Nanobody variants against a type 1 pilus tip component

The starting design was a 115-residue nanobody (VHH) that had no reliably modelled position on its target, a type 1 pilus tip component from Gammaproteobacteria. All structures and binding outcomes described here were computed, and none was measured in an experiment.

Target sequence: MKISELVSQWQSSAGEPRTDQSYAVQLPIYDAAKIEALAEMFPGLTRERIITDLLACALDELASSFSYQPGEEVAGYDDLGDPMYADTGLTPRFQELTKGYANKLKSGD

Starting nanobody sequence: QLQLVESGGGLVQAGGSMRLSCAASRNINQYQLGWHRQAPGKQRELVAKIMSAYTIYADSVKGRFTISRDNTKNTVYLQMNSLKVEDTAVYYCAAFHPYEGVRYWGQGTQVTVSS

Predicted complex (target, then binder):
């Protein structure tokens, strides 16, 4: 791998900013035991990285599991010209709240 | 990047029944799912569409076809009853993601109804 390719790889893999706020939790015993086992099986991974990677995957999977529930209001049209209805499920509210809290966390408020 | 694979097609006598299945490569909870068909020399047409419990059917199949979905298996089904020769077509599974604005298609499965 050439050095020019390495810099591009670092730029594409840079992580999101992290909060100053930490979240203290006491895990169920078997969840904590699985994290310890993973850290031993993969000694290049810290417990922090294991937890943050798993949480990111879990939150993405949870968000994608919210069903689209069409309401009565037309919100646009799809690629075949059919009406698309506004989602009355959980996704719009979850996205709105996530954006609001992301802004608060970035500003320290 | 959603992959759709249809199964269950084949040859059936008029008046018979057939169930098509479409397996998705990942979670389908946010997708509008449907079945389309294309007879030789004809344009692809909507057969049935399902969004949660809301369904739409083409007039030509109402009362004979039923679309359903099982989100736990990432699968959509088309139950076809009282089949007619004019139902002969390649049947395509379709999934539209309203947030991405992208439609995915399966490769199709042939349904042939003989008299």
């Amino acid at each position: 791998m050439k050095i020019s390719e390495l810099v591009s790889q670092w730029q594409s893999s840079a992580g999101e900013p992290r909060t100053d706020q930490s979240y203290a939790v006491q895990l169920p015993i078997y969840d904590a035991a699985k994290i310890e086992a993973l850290a031993e099986m993969f000694p290049g991974l810290t417990r922090e990285r294991i937890i943050t990677d798993l949480l990111a995957c879990a939150l993405d999977e949870l968000a994608s599991s919210f069903s689209y529930q069409p309401g009565e209001e037309v919100a646009g049209y799809d690629d075949l010209g059919d009406p698309m209805y506004a989602d009355t499920g959980l996704t719009p509210r979850f996205q709105e709240l996530t954006k609001g809290y992301a802004n608060k966390l970035k500003s320290g408020d | 990047q959603l992959q759709l694979v249809e199964s269950g097609g084949g040859l059936v006598q008029a008046g018979g029944s057939m169930r098509l299945s479409c397996a998705a490569s990942r979670n389908i909870n946010q997708y509008q799912l449907g079945w389309h068909r294309q007879a030789p020399g004809k344009q692809r047409e909507l057969v049935a569409k399902i969004m949660s419990a809301y369904t739409i059917y083409a007039d030509s199949v109402k009362g004979r076809f039923t679309i359903s979905r099982d989100n736990t298996k990432n699968t959509v089904y088309l139950q076809m009853n009282s089949l007619k020769v004019e139902d002969t077509a390649v049947y395509y599974c379709a999934a539209f993601h309203p947030y991405e604005g992208v439609r995915y298609w399966g490769q199709g499965t042939q349904v042939t109804v003989s008299s």

Residues are numbered sequentially along each chain, not by an antibody scheme. All mutations were in the binder, and each mutant was built from and compared with the template, meaning the best design up to that point.

Mutant 1, Gln30→Ala in CDR1 with Phe96→Glu in CDR3, was classed as affinity-reducing in the prediction. One loop lost a polar amide, and the other traded an aromatic ring for a negative charge. Neither the mutant nor the template had a dependable placement on the target, so contacts could not explain the decline.

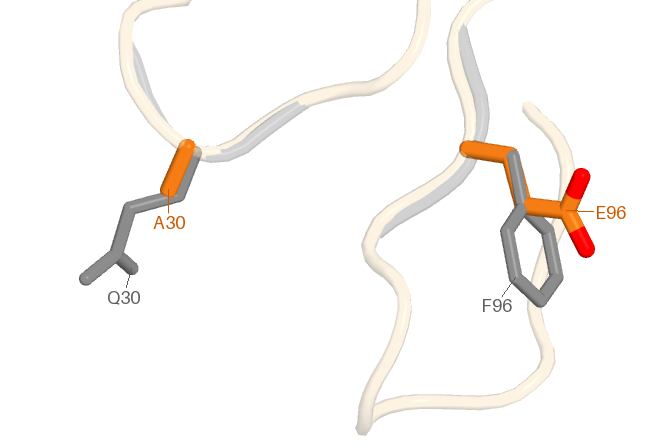
Gln30→Ala and Phe96→Glu, with the old binder laid onto the new pose, old side chains in gray and new ones in orange; target residues, blue in the close-ups, are too distant to appear here. These views use one predicted model apiece and draw its polar contacts as dashes; the text goes by what most predictions agree on, which may be fewer bonds.

Gln30→Leu on its own seemed to hurt predicted binding. Leucine is close to glutamine in size, but its side chain cannot form hydrogen bonds. That hinted at a use for the amide, although the binding geometry was still too uncertain to identify a partner for it.

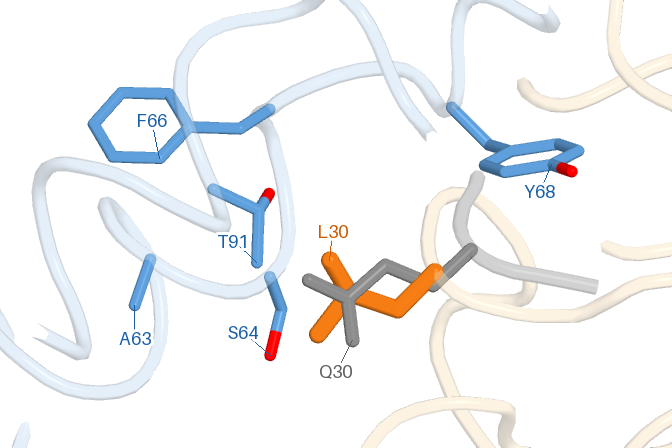
Gln30→Leu, shown with target Ala63, Ser64, Phe66, Tyr68 and Thr91.

Against the target, the form with Gln30→Asn and Phe96→Tyr was predicted to perform worse than the template. Both changes were conservative, shortening the amide side chain by one carbon and adding a hydroxyl to the ring. The binder again had no settled position, and the cost could not be assigned to either mutation.

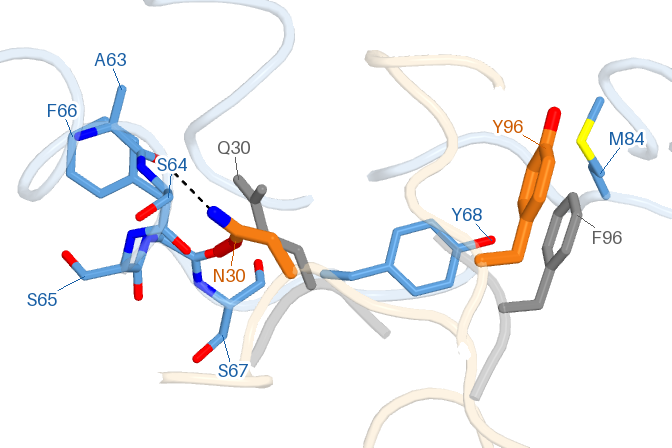
Gln30→Asn and Phe96→Tyr, shown with the target stretch from Ala63 to Tyr68 and target Met84.

The binder with Arg103→Gln underperformed the template in computed binding. This mutation removed a positive charge from CDR3 while keeping the position polar. Weaker attraction to an acid-rich target was a plausible reason, but there were no trustworthy contacts to confirm it. The starting design remained the template.

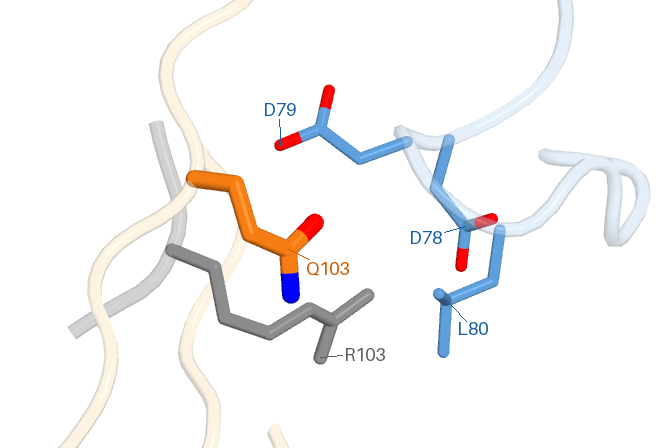
Arg103→Gln, shown with target Asp78, Asp79 and Leu80.

When Pro98→Val was put into CDR3, predicted affinity for the target rose sharply. The previously unplaced binder took up a well-defined pose, with Val98 resting against target Tyr68. Proline restricts the backbone and lacks an amide hydrogen, so valine may have let the loop adopt a better shape while offering a branched, nonpolar surface to the aromatic ring. This mutant became the template.

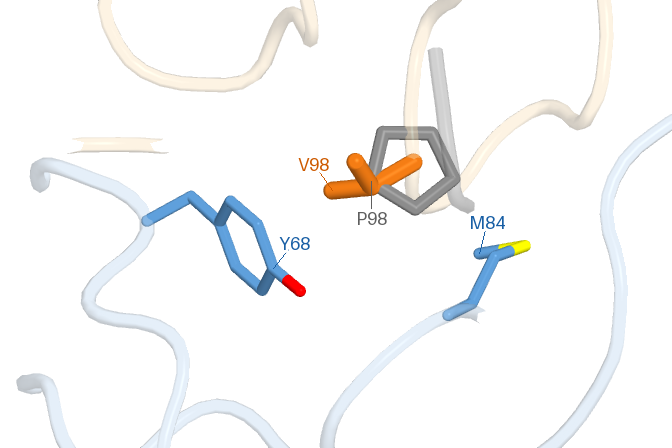
Pro98→Val, shown with target Tyr68 and Met84.

Mutant 6, Gln30→Ile, was classed by the prediction as strongly affinity-reducing. In the template, Gln30 hydrogen-bonded to the backbone of target Ala63 and Phe66 and to target Thr91, and lay against target Ser64. With isoleucine, the complex lost its defined arrangement. The glutamine appeared to tie two separate stretches of the target to CDR1, through bonds that a hydrocarbon side chain could not supply.

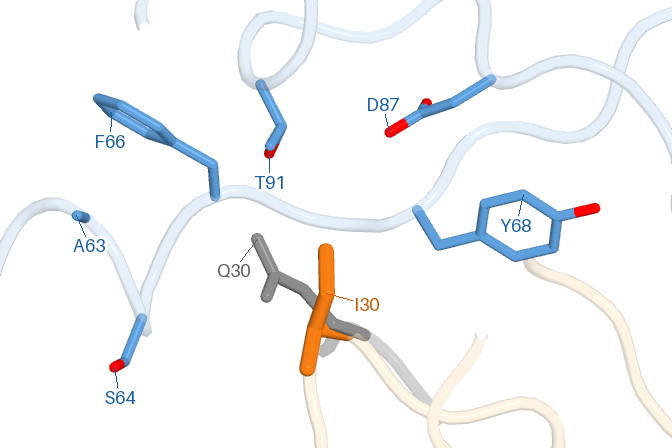
Gln30→Ile, shown with target Ala63, Ser64, Phe66, Tyr68, Asp87 and Thr91.

Lys49→Arg in CDR2 together with Tyr99→Thr in CDR3 seemed to hurt modelled binding badly. Lys49 had formed a salt bridge with target Asp82. Tyr99 had hydrogen-bonded to target Asp87 and spread across target Asp87, Thr91 and Gln95. The mutant could not be placed with confidence. Arginine kept the charge but altered its shape and reach, while threonine kept a hydroxyl on a much shorter side chain. Either could have disturbed the fit.

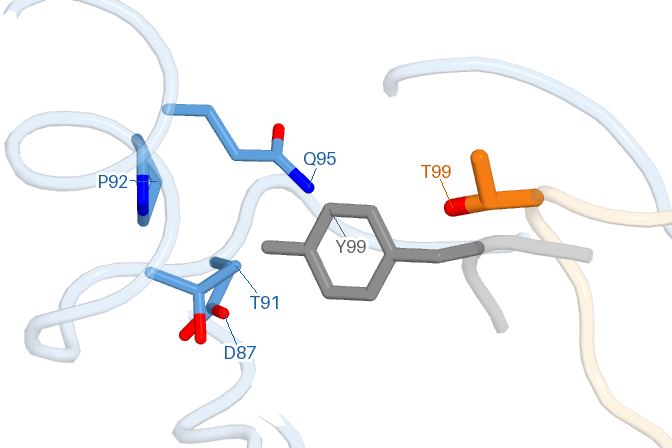
Tyr99→Thr, with the mutant laid onto the template's pose, shown with target Asp87, Thr91, Pro92 and Gln95.

The Asn27→Asp form was computed to bind the target less well than the template. In CDR1, Asn27 had hydrogen-bonded to target Ser64, whereas aspartate only grazed target Ser64 and Ser65. Binder Asn29 gained a hydrogen bond to target Ser67, which evidently did not compensate. Since the two side chains are nearly the same shape, the likely cause was the loss of a hydrogen-bond donor or the added negative charge facing an acidic target.

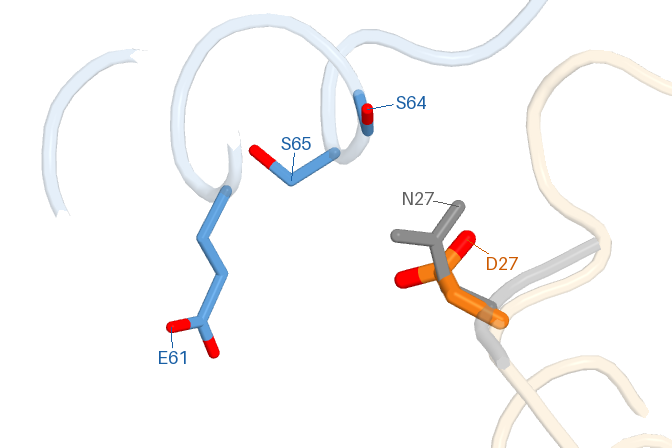
Asn27→Asp, shown with target Glu61, Ser64 and Ser65.

The binder with Gln30→Asn and Val98→Pro fell far short of the template in predicted binding. The template's Gln30 hydrogen bonds and the contact of Val98 with target Tyr68 gave way to an uncertain pose. Proline at 98 had already proved much poorer than valine in a direct comparison and could have accounted for this result, so any further cost of asparagine at 30 was unresolved.

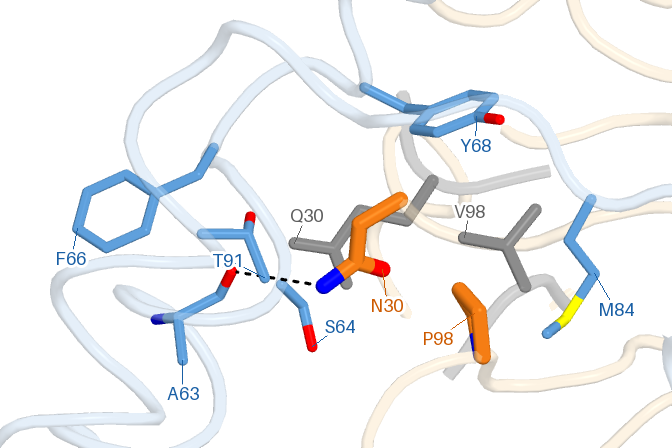
Gln30→Asn and Val98→Pro, shown with target Ala63, Ser64, Phe66, Tyr68, Met84 and Thr91.

When Arg26→His was introduced in CDR1, predicted affinity held about level. Neither side chain made a lasting contact with the target, which probably explained why a change in both size and charge was tolerated. The template kept its arginine.

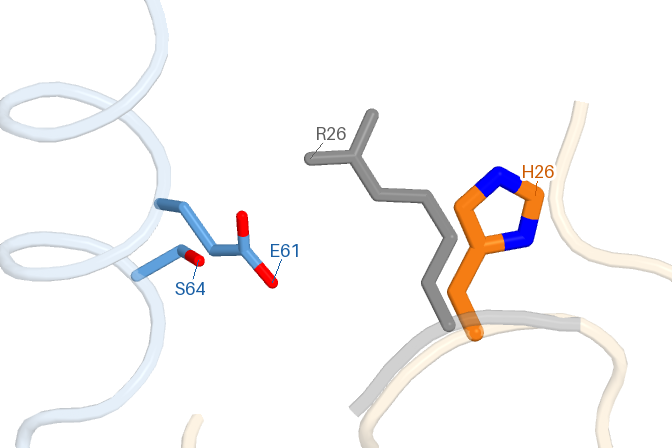
Arg26→His, shown with target Glu61 and Ser64.

Mutant 11, Gln30→Phe, was predicted to be strongly affinity-reducing. The pose became unreliable once the amide that bonded to target Ala63, Phe66 and Thr91 was gone. A phenyl ring offered more surface but no equivalent hydrogen bonds. Leucine, isoleucine and phenylalanine had now each lost as single mutations, suggesting that this site called for polar bonding more than hydrophobic bulk.

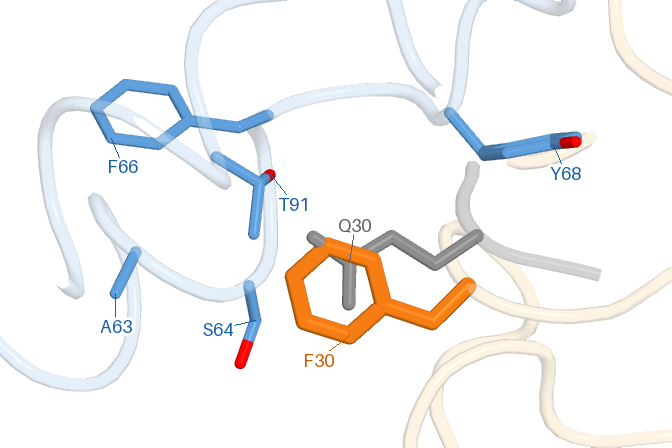
Gln30→Phe, shown with target Ala63, Ser64, Phe66, Tyr68 and Thr91.

Gln30→Asn with Phe96→Tyr, this time on the Val98 template, appeared to damage predicted binding severely. Before the change, Gln30 had made its three hydrogen bonds and Phe96 had lain against target Asp78, Asp79 and Met84. Afterward, the binder had no clear position. Asparagine may have been too short to reach glutamine's partners, though this pair alone could not exclude an effect of the tyrosine.

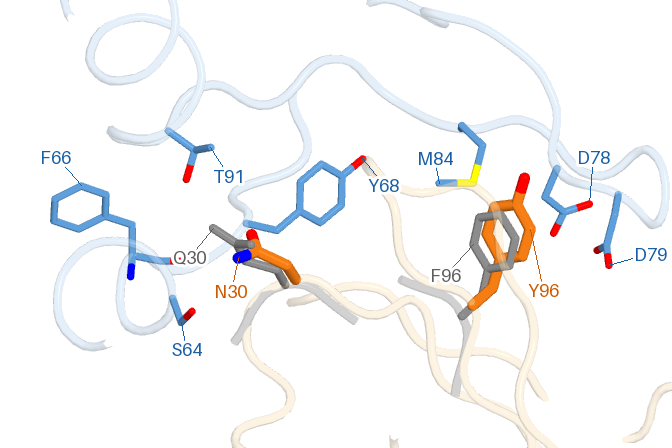
Gln30→Asn and Phe96→Tyr, shown with target Ser64, Phe66, Tyr68, Asp78, Asp79, Met84 and Thr91.

Against the target, the form carrying Asn29→His and Phe96→Asn performed far worse than the template in the prediction. In CDR1, Asn29 had hydrogen-bonded to the backbone of target Ser65 and nestled against target Ser65 and Ser67, while its own backbone bonded to that of target Tyr68. Phe96 had covered target Asp78, Asp79 and Met84. No dependable pose remained. The bulkier histidine might have crowded a close backbone approach, or the small asparagine might have left the ring's patch uncovered.

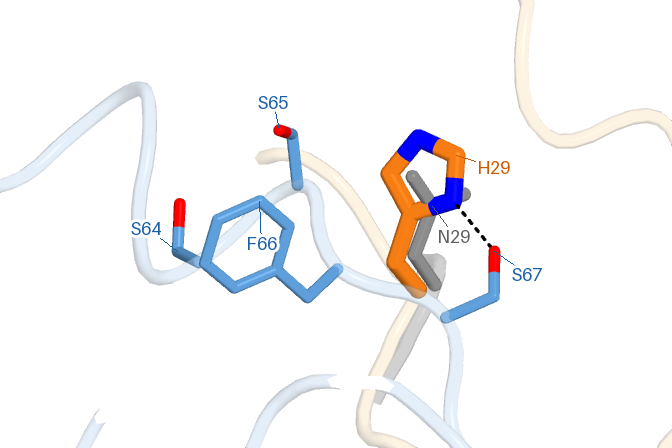
Asn29→His, shown with target Ser64, Ser65, Phe66 and Ser67.

The binder with Met51→Val in CDR2 and Arg103→His in CDR3 was predicted to underperform the template by a wide margin. Met51 had only brushed target Pro70 and Tyr85, but Arg103 had formed salt bridges with target Asp78 and Asp79 and leaned on target Asp79 and Leu80. The mutant's placement was uncertain. Histidine is shorter than arginine and mostly uncharged, which made position 103 the likelier cause and agreed with the earlier loss from glutamine there. A contribution from Val51 could not be ruled out.

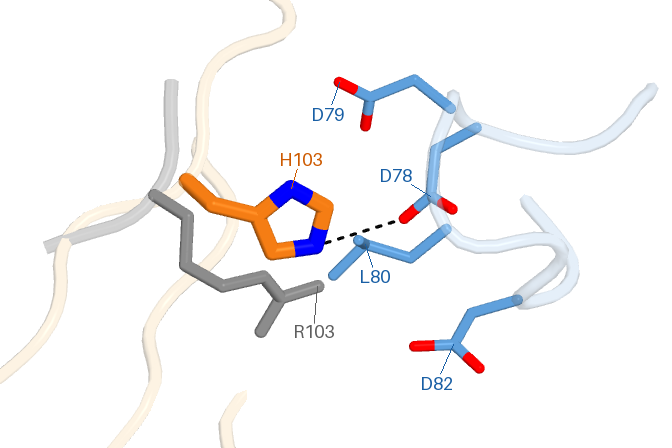
Arg103→His, shown with target Asp78, Asp79, Leu80 and Asp82.

When Tyr54→Arg in CDR2 and Phe96→Tyr in CDR3 went in together, computed affinity rose. Tyr54 had made no consistent contact, whereas Arg54 hydrogen-bonded to the backbone of target Pro70 and Gly71 and lay along that proline. Tyr96 kept the contacts that phenylalanine had made with target Asp78, Asp79 and Met84. Arginine's length and several donors suit exposed backbone carbonyls, so its new bonds were a plausible source of the gain, but neither mutation was tested alone. The acceptance of Tyr96 also pointed toward Asn30 as the trouble in their earlier pairings. Both Arg54 and Tyr96 were carried into the template.

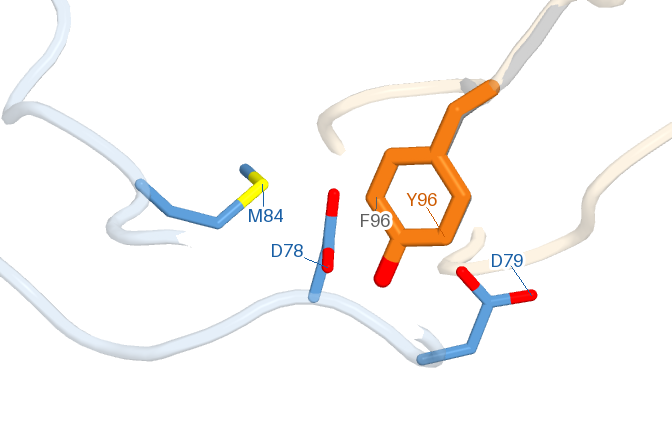
Phe96→Tyr, shown with target Asp78, Asp79 and Met84.

Mutant 16, Tyr96→His with Tyr99→Val, was classed as strongly affinity-reducing in the model. His96 retained contact with target Met84 but not with target Asp78 or Asp79. Val99 still touched target Asp87, Thr91 and Gln95 and added target Pro92, yet the hydrogen bond to target Asp87 was gone.

Contacts also changed elsewhere. Binder Gln32 gained a hydrogen bond to target Tyr68, binder His36 gained one to target Asp82, and binder Leu46 came against that same aspartate. In CDR1, Asn27 lost its bond to target Ser64, Asn29 its packing against target Ser65, and Gln30 its bond to the backbone of target Phe66. The smaller CDR3 side chains seemed to have let the binder shift at the expense of these CDR1 contacts. The pair was not kept.

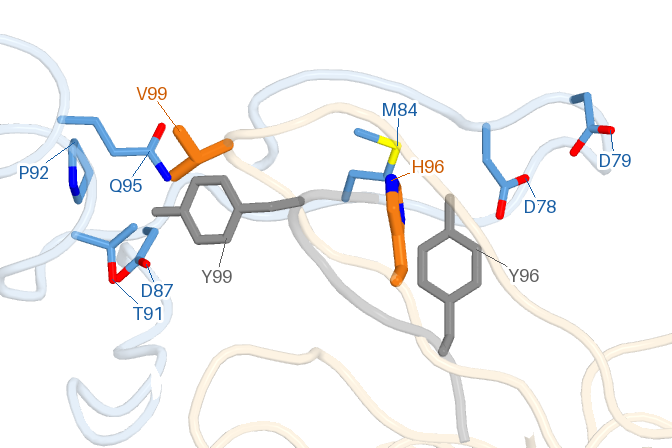
Tyr96→His and Tyr99→Val, shown with target Asp78, Asp79, Met84, Asp87, Thr91, Pro92 and Gln95.

Gln32→Asn in CDR1 with Ser52→Gly in CDR2 seemed to help predicted binding. Gln32 had lightly touched target Tyr68, Asp78 and Met84, and Asn32 skimmed only the tyrosine and methionine. Ser52 had hydrogen-bonded to target Gln69 and pressed on target Pro70, while Gly52 made just faint contact with target Tyr68 and Pro70. Elsewhere, binder Asn27 gained a hydrogen bond to target Glu61. The local contacts did not explain the improvement, although smaller residues might have allowed the loops to settle more comfortably. Both mutations joined the template.

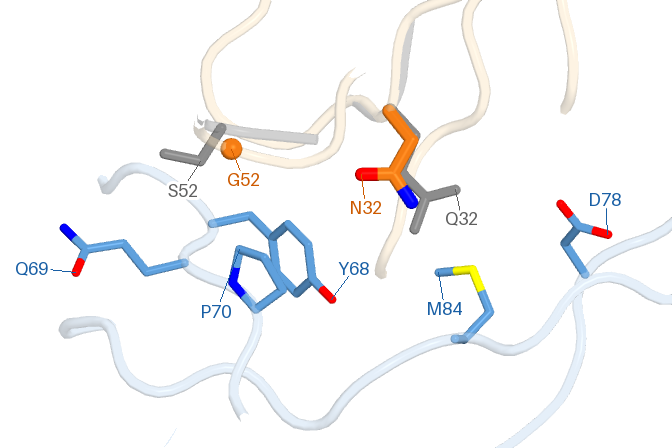
Gln32→Asn and Ser52→Gly, shown with target Tyr68, Gln69, Pro70, Asp78 and Met84.

The form with Tyr96→Asn and Val98→Met was predicted to perform worse against the target than the template. Where Tyr96 had covered target Asp78, Asp79 and Met84, asparagine scarcely reached Asp78 and Met84. Met98 contacted target Tyr68 and Met84, just as valine did in this template, and binder Asn27 lost its bond to target Glu61. The missing ring was the more visible explanation, but the longer methionine could also have contributed. Neither mutation was retained.

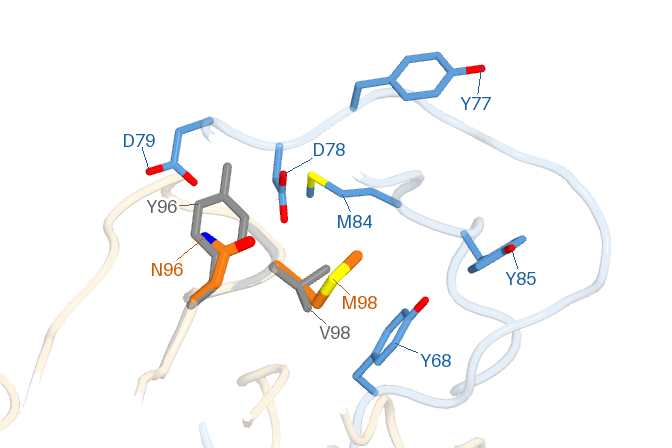
Tyr96→Asn and Val98→Met, shown with target Tyr68, Tyr77, Asp78, Asp79, Met84 and Tyr85.

The best design overall was mutant 17, which differed from the start by Gln32→Asn, Ser52→Gly, Tyr54→Arg, Phe96→Tyr and Pro98→Val. It had a confidently modelled interface and was predicted to bind far better than the starting design.

Final nanobody sequence: QLQLVESGGGLVQAGGSMRLSCAASRNINQYNLGWHRQAPGKQRELVAKIMGARTIYADSVKGRFTISRDNTKNTVYLQMNSLKVEDTAVYYCAAYHVYEGVRYWGQGTQVTVSS

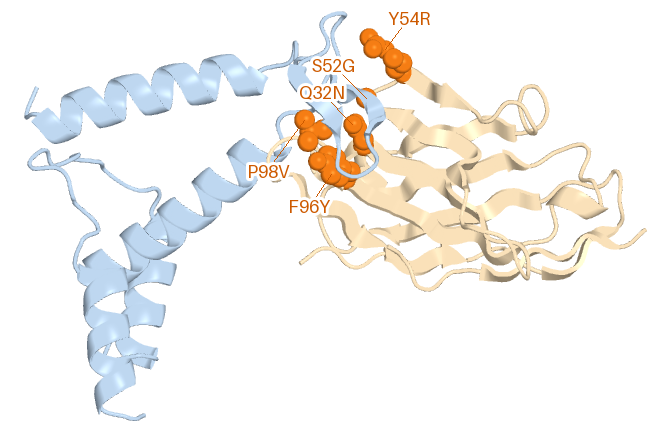
The whole final complex, with the target in pale blue, the binder in pale orange and the side chains that differ from the start as orange spheres.

The predictions favored a binder that combined packing from CDR3 with hydrogen bonds from CDR1 and positive charges facing the target's aspartates. In CDR3, the clearest preference was for valine over proline at 98, against target Tyr68 and Met84. The favored designs had phenylalanine or tyrosine at 96, over target Asp78, Asp79 and Met84, and tyrosine at 99, bonding to target Asp87 and resting on target Thr91. Every mutant with a smaller residue at either site lost, although each also carried a second mutation. Position 103 favored the long, charged arginine, which bridged target Asp78 and Asp79.

In CDR1, the predictions favored neutral amides: Asn27 for target Glu61 and Ser64, Asn29 along the backbone of target Ser65 and Tyr68, and especially Gln30, reaching target Ala63, Phe66 and Thr91. In CDR2, the best design paired Lys49 with target Asp82, set Met51 against target Tyr85 and extended Arg54 to the backbone of target Pro70 and Gly71. The smaller Asn32 and Gly52 of the binder were favored as a pair, and position 26 tolerated histidine. The changes to avoid, on these predictions, were proline at 98, hydrophobic or probably shorter side chains at 30, aspartate at 27, loss of the arginine at 103, and shrinking the aromatic residues at 96 and 99.